Researcher: The target is the Co2+/Mg2+ efflux protein ApaG from a Saprospirales bacterium.

Target sequence: MIWQTTNGITIEIASRYEAEHSKSLLKKYVHSYQVNVINDNEHAVQLLRRHWFIHDSDQTIREVEGSGVIGVQPIIRPGGNHTYMSWSVLHTAIGKMHGNYTMLNLDSNKEYVVKIPEFPLVADHILN

Starting nanobody binder, numbered sequentially along its chain: QVQLQESGGGLVQAGGSLRLSCAASGNIFDIMFMGWYRQAPGKERELVAGIFIFGITSYADSVKGRFTISRDNAKNTVYLQMNSLKPEDTAVYYCAVDKYTEDTGEGDIDYWGQGTQVTVSS

Modeller: None of these binders has been made or tested; all structures and binding effects are predictions.

Researcher: The first step is K99V in the binder's CDR3, where lysine only grazes target W87. Will the binder engage the target more strongly?

Modeller: Yes, it is predicted to bind more strongly, and K99V enters the baseline. Valine also just grazes target W87, but binder G105 gains a backbone hydrogen bond with target V89. The benefit may be indirect, with the branched valine favoring a better loop shape.

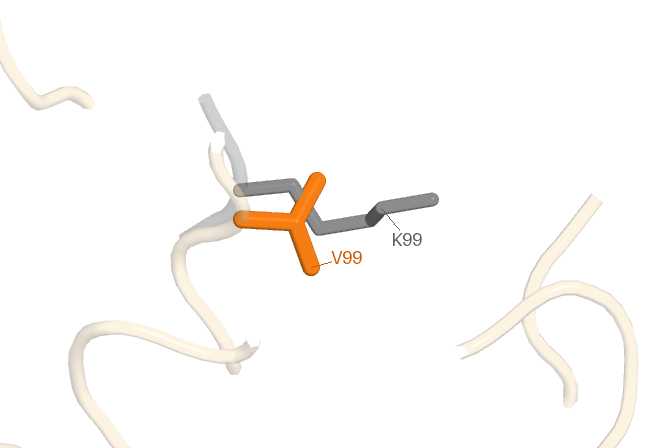
Close-up of K99V, with the old side chain gray and the new one orange; target residues, otherwise blue, are too distant to appear. Each close-up shows one of several predicted models, with close polar atoms joined by dashes; the text counts only contacts that most of the models share.

Researcher: Binder I56 in CDR2 rests against target M85. Does I56V lose or gain affinity relative to the baseline?

Modeller: Neither, by prediction, so isoleucine stays. Valine still reaches target M85, suggesting that the extra carbon contributes little.

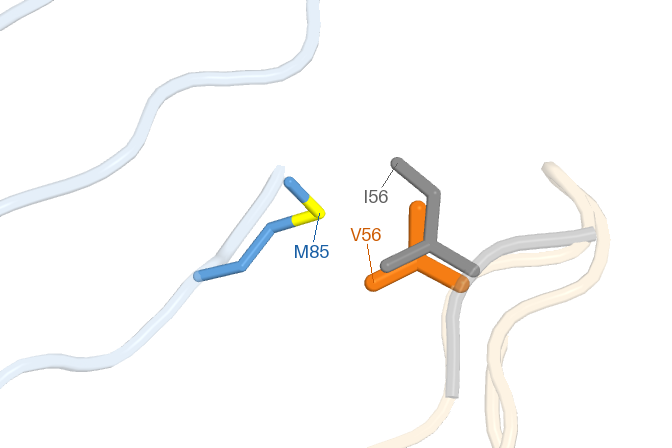
Close-up of I56V with target M85.

Researcher: Binder E106 in CDR3 hydrogen-bonds to target Y33, forms a salt bridge with target R50, and lies against target W52 and V64. How does binding shift, if at all, with E106K?

Modeller: Predicted binding shifts downward. Lysine trades those contacts for one with target W87. Binder G107 gains a backbone hydrogen bond with target I70, but binder F52, Y100 and G105 lose contacts. A positive charge probably fits poorly beside the target's arginine, rearranging the loop.

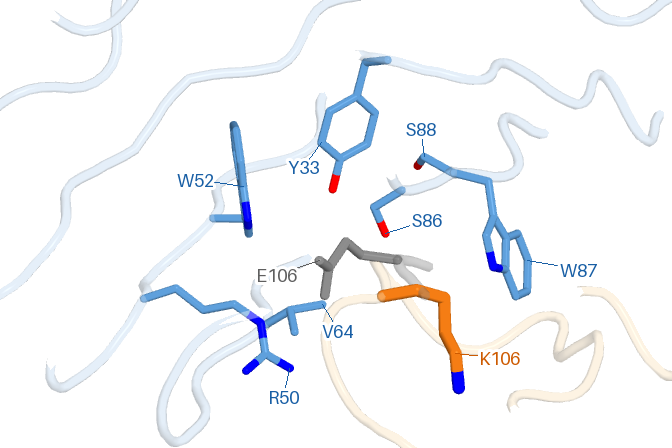
Close-up of E106K with target Y33, R50, W52, V64 and W87.

Researcher: Binder F54 in CDR2 touches target E18, H21, V30, S32 and W87. True or false: F54L would cost some binding.

Modeller: True, and the predicted loss is large. Leucine keeps target E18 and H21 but loses the others. The broad aromatic ring seems to span a surface that a smaller side chain cannot cover.

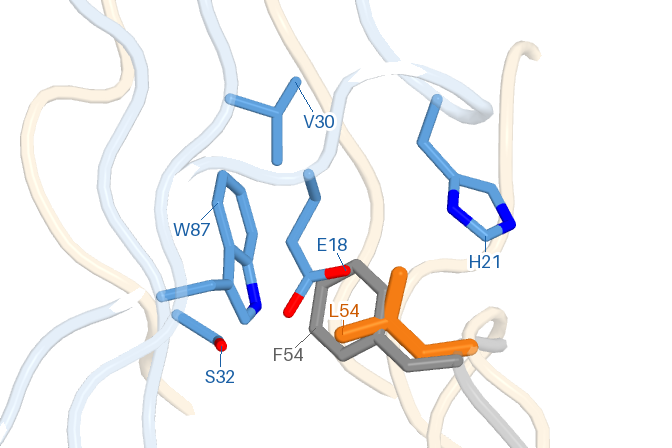
Close-up of F54L with target E18, H21, V30, S32 and W87.

Researcher: In CDR3, binder G107 makes a backbone-to-backbone hydrogen bond with target W87. Will G107T strengthen the binder's hold?

Modeller: No, the modelled hold is weaker. Threonine loses that bond and only brushes target R50 and W87, although binder D30 gains a salt bridge with target K23. Glycine's small size and flexibility may be what lets the backbones meet.

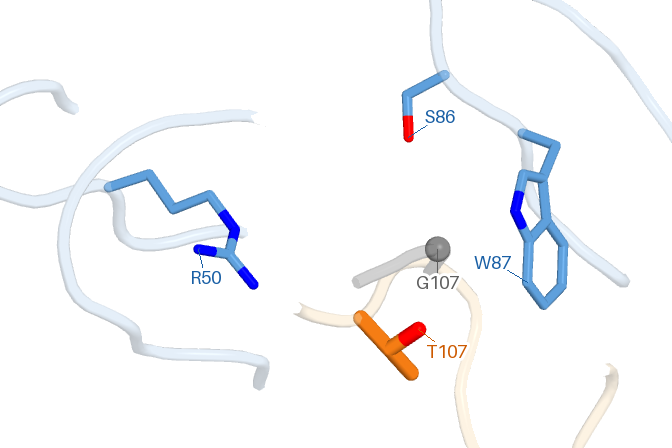
Close-up of G107T with target R50, S86 and W87.

Researcher: Binder I109 in CDR3 sits against target I70. Is affinity gained or lost with I109A?

Modeller: Predicted affinity is lost. Alanine gives up target I70 and merely skims target G71, while binder G105 loses its backbone bond with target V89. A lone methyl group is probably too short to maintain the hydrophobic contact.

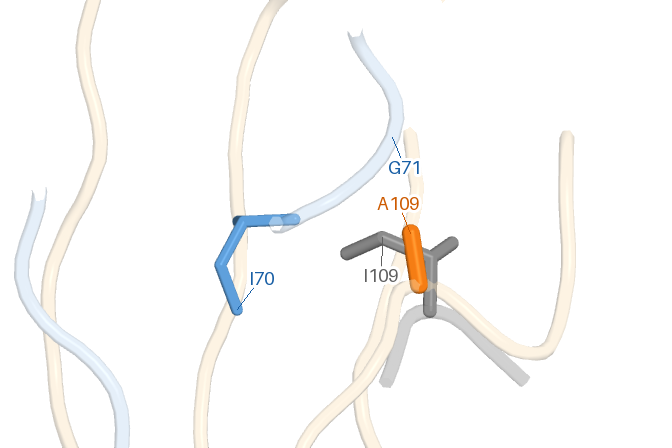
Close-up of I109A with target I70 and G71.

Researcher: Which way does binding move when I109Y replaces that same isoleucine beside target I70?

Modeller: Sharply downward, in the prediction. Tyrosine still contacts target I70, but binder E106 loses target W52, and binder G107 exchanges its bond to target W87 for one to target R50. The bulky ring may push the neighboring loop out of position.

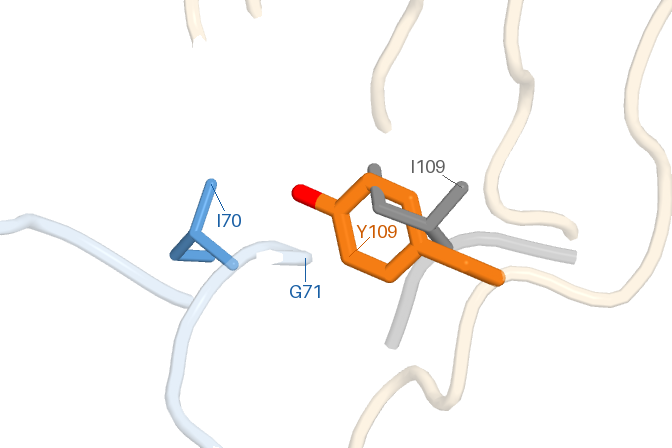
Close-up of I109Y with target I70 and G71.

Researcher: F54N replaces the binder ring that spans target E18, H21, V30, S32 and W87. Is it true that this costs binding?

Modeller: True, computed binding falls. Asparagine contacts only target E18, with which it forms a hydrogen bond. That bond may explain why the loss is milder than with leucine, but it apparently cannot replace the ring's coverage.

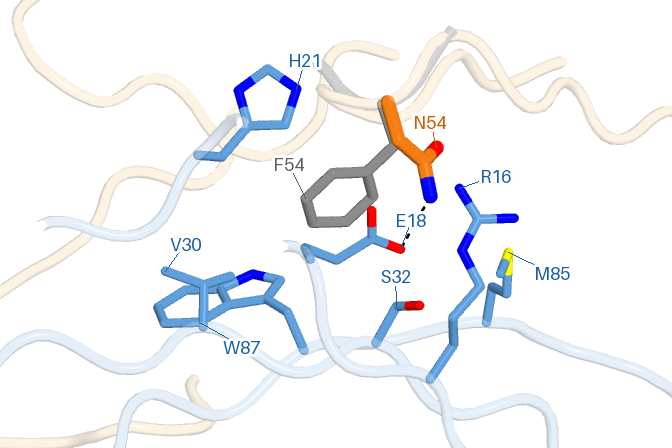
Close-up of F54N with target E18, H21, V30, S32 and W87.

Researcher: Binder D98 in CDR3 both leans on target W87 and hydrogen-bonds to it. Will D98S let the binder engage more strongly?

Modeller: Yes, stronger binding is predicted, so D98S joins K99V in the baseline. Serine keeps both interactions, and the contacts alone don't explain the gain. Possibly a neutral hydroxyl is cheaper to shield from water beside tryptophan than a charged carboxylate.

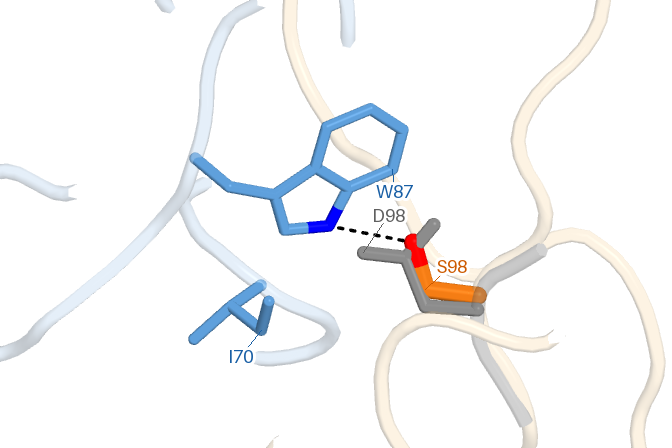
Close-up of D98S with target I70 and W87.

Researcher: Binder M32 in CDR1 also lies against target W87. Does M32L gain or lose affinity against this new baseline?

Modeller: It is expected to lose affinity. Leucine still touches target W87, and binder F33 now does too, but binder S98 loses its hydrogen bond and binder Y100 its packing with that tryptophan. Flexible methionine may accommodate this cluster better than branched leucine.

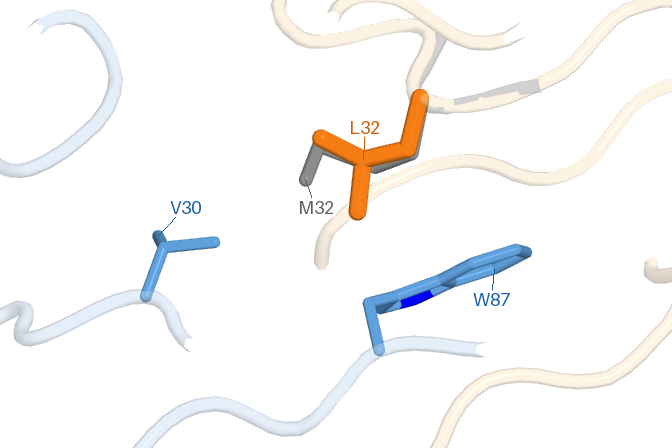
Close-up of M32L with target V30 and W87.

Researcher: The backbone of binder G105 in CDR3 hydrogen-bonds to target S88 and V89. How does binding respond to G105I?

Modeller: Predicted binding doesn't appreciably shift, so glycine stays. Isoleucine loses both bonds and lightly brushes target R50, V64 and E65. Binder E102 and T104 also lose backbone bonds, to target H91 and R62 respectively. The contacts don't explain why binding holds up.

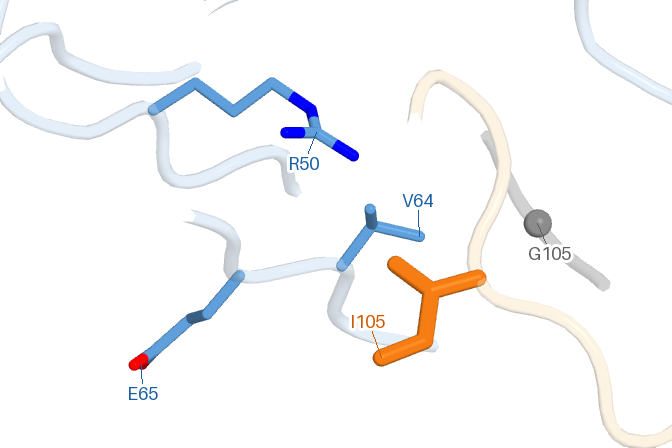
Close-up of G105I, with the old binder laid onto the new pose, showing target R50, V64 and E65.

Researcher: True or false: I109K, putting a charge where the binder's isoleucine meets target I70, would sacrifice some binding.

Modeller: True, the prediction shows a loss. Lysine makes only glancing contact with target I70 and G71, and binder S98 loses its hydrogen bond to target W87, among other changes. A charged side chain is probably a poor partner for this hydrophobic spot.

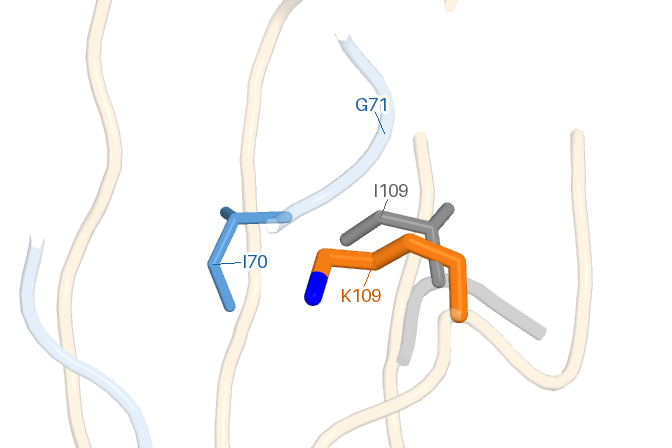
Close-up of I109K with target I70 and G71.

Researcher: Binder F52 in CDR2 covers target M85, S86 and W87. Will the mutation F52D make binding stronger?

Modeller: No, it is predicted to be much weaker. Aspartate finds no lasting target contact. Binder I56, G105 and E106 also lose interactions, despite gains such as a salt bridge from binder E102 to target K28. The ring likely provides a nonpolar anchor that a short, charged group cannot.

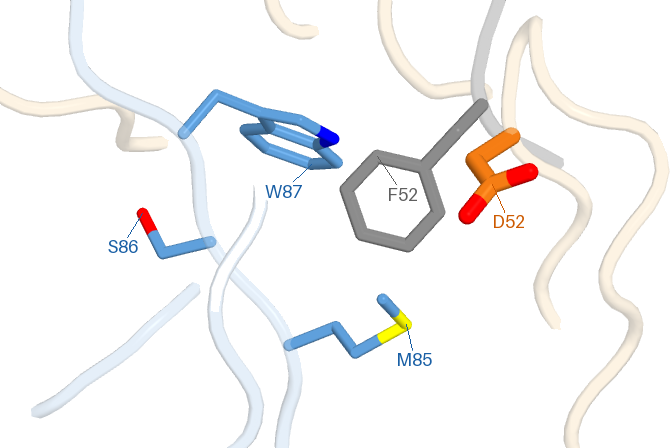
Close-up of F52D with target M85, S86 and W87.

Researcher: Returning to binder I56 and its contact with target M85, does I56E lose or gain affinity?

Modeller: Neither gain nor loss is predicted, and the baseline stands. Glutamate still rests on target M85, which binder F54 now touches too, while binder E44 loses its hydrogen bond to target Q46. Glutamate's carbon stem may supply all the packing needed here.

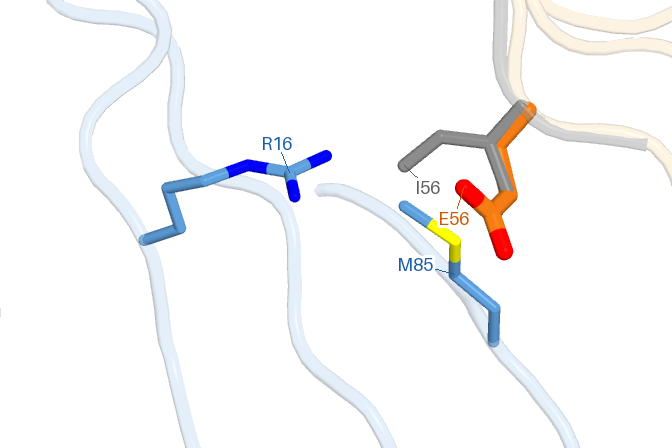
Close-up of I56E with target R16 and M85.

Researcher: With D98S now present, does binding shift when I56V again shortens the binder side chain touching target M85?

Modeller: Modelled binding stays about level, so isoleucine remains. Valine preserves the contact, consistent with a tolerant position.

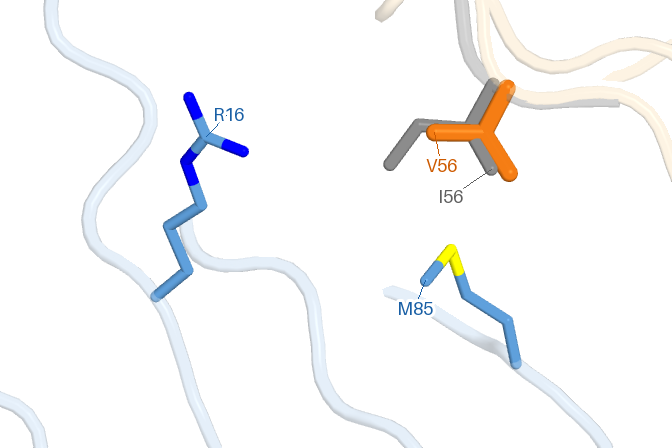
Close-up of I56V with target R16 and M85.

Researcher: I109L swaps the binder's isoleucine against target I70 for its isomer. True or false: this would cost binding.

Modeller: True, predicted binding drops, even though leucine touches both target I70 and G71. The contacts offer no clear cause. Since alanine, tyrosine and lysine also fall short, isoleucine's particular shape, branching close to the backbone, may matter.

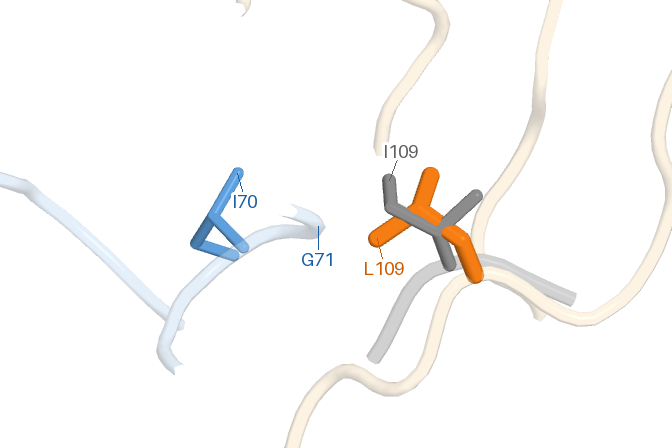
Close-up of I109L with target I70 and G71.

Researcher: Which design is best overall?

Modeller: The one carrying K99V and D98S. It is predicted to bind far better than the starting nanobody, with a confidently modelled interface.

Final sequence: QVQLQESGGGLVQAGGSLRLSCAASGNIFDIMFMGWYRQAPGKERELVAGIFIFGITSYADSVKGRFTISRDNAKNTVYLQMNSLKPEDTAVYYCAVSVYTEDTGEGDIDYWGQGTQVTVSS

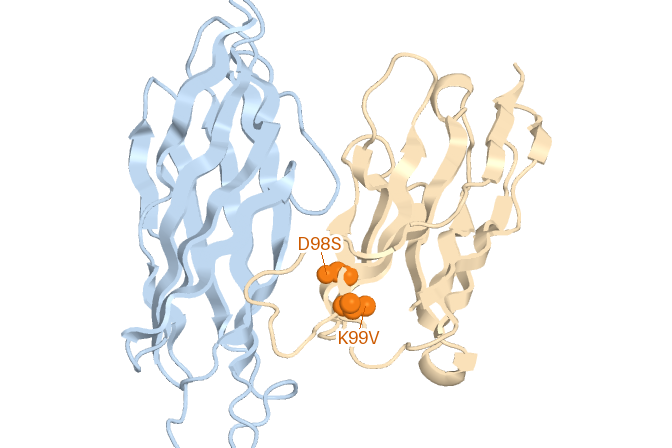
The whole final complex, with the target pale blue, the binder pale orange, and the K99V and D98S side chains as orange spheres.

Researcher: What does this target want from a binder?

Modeller: The predictions favor surrounding target W87, using aromatic rings at binder positions 52 and 54, methionine at 32, and a small, neutral hydrogen-bonding residue at 98. In the binder's CDR3, they favor valine over lysine at 99, glutamate at 106 facing target R50, glycine at 107 for backbone pairing, and isoleucine at 109 against target I70. Binder framework residues Y37, R45 and W112 also contact the target loop around G71, though no step varies them.

Binder position 56 tolerates valine or glutamate, and 105 tolerates isoleucine, without predicted benefit. The predictions argue against replacing either CDR2 ring with a smaller side chain, reversing the charge at binder 106, or enlarging binder 107. Even seemingly conservative swaps to leucine at binder 32 and 109 are expected to weaken binding.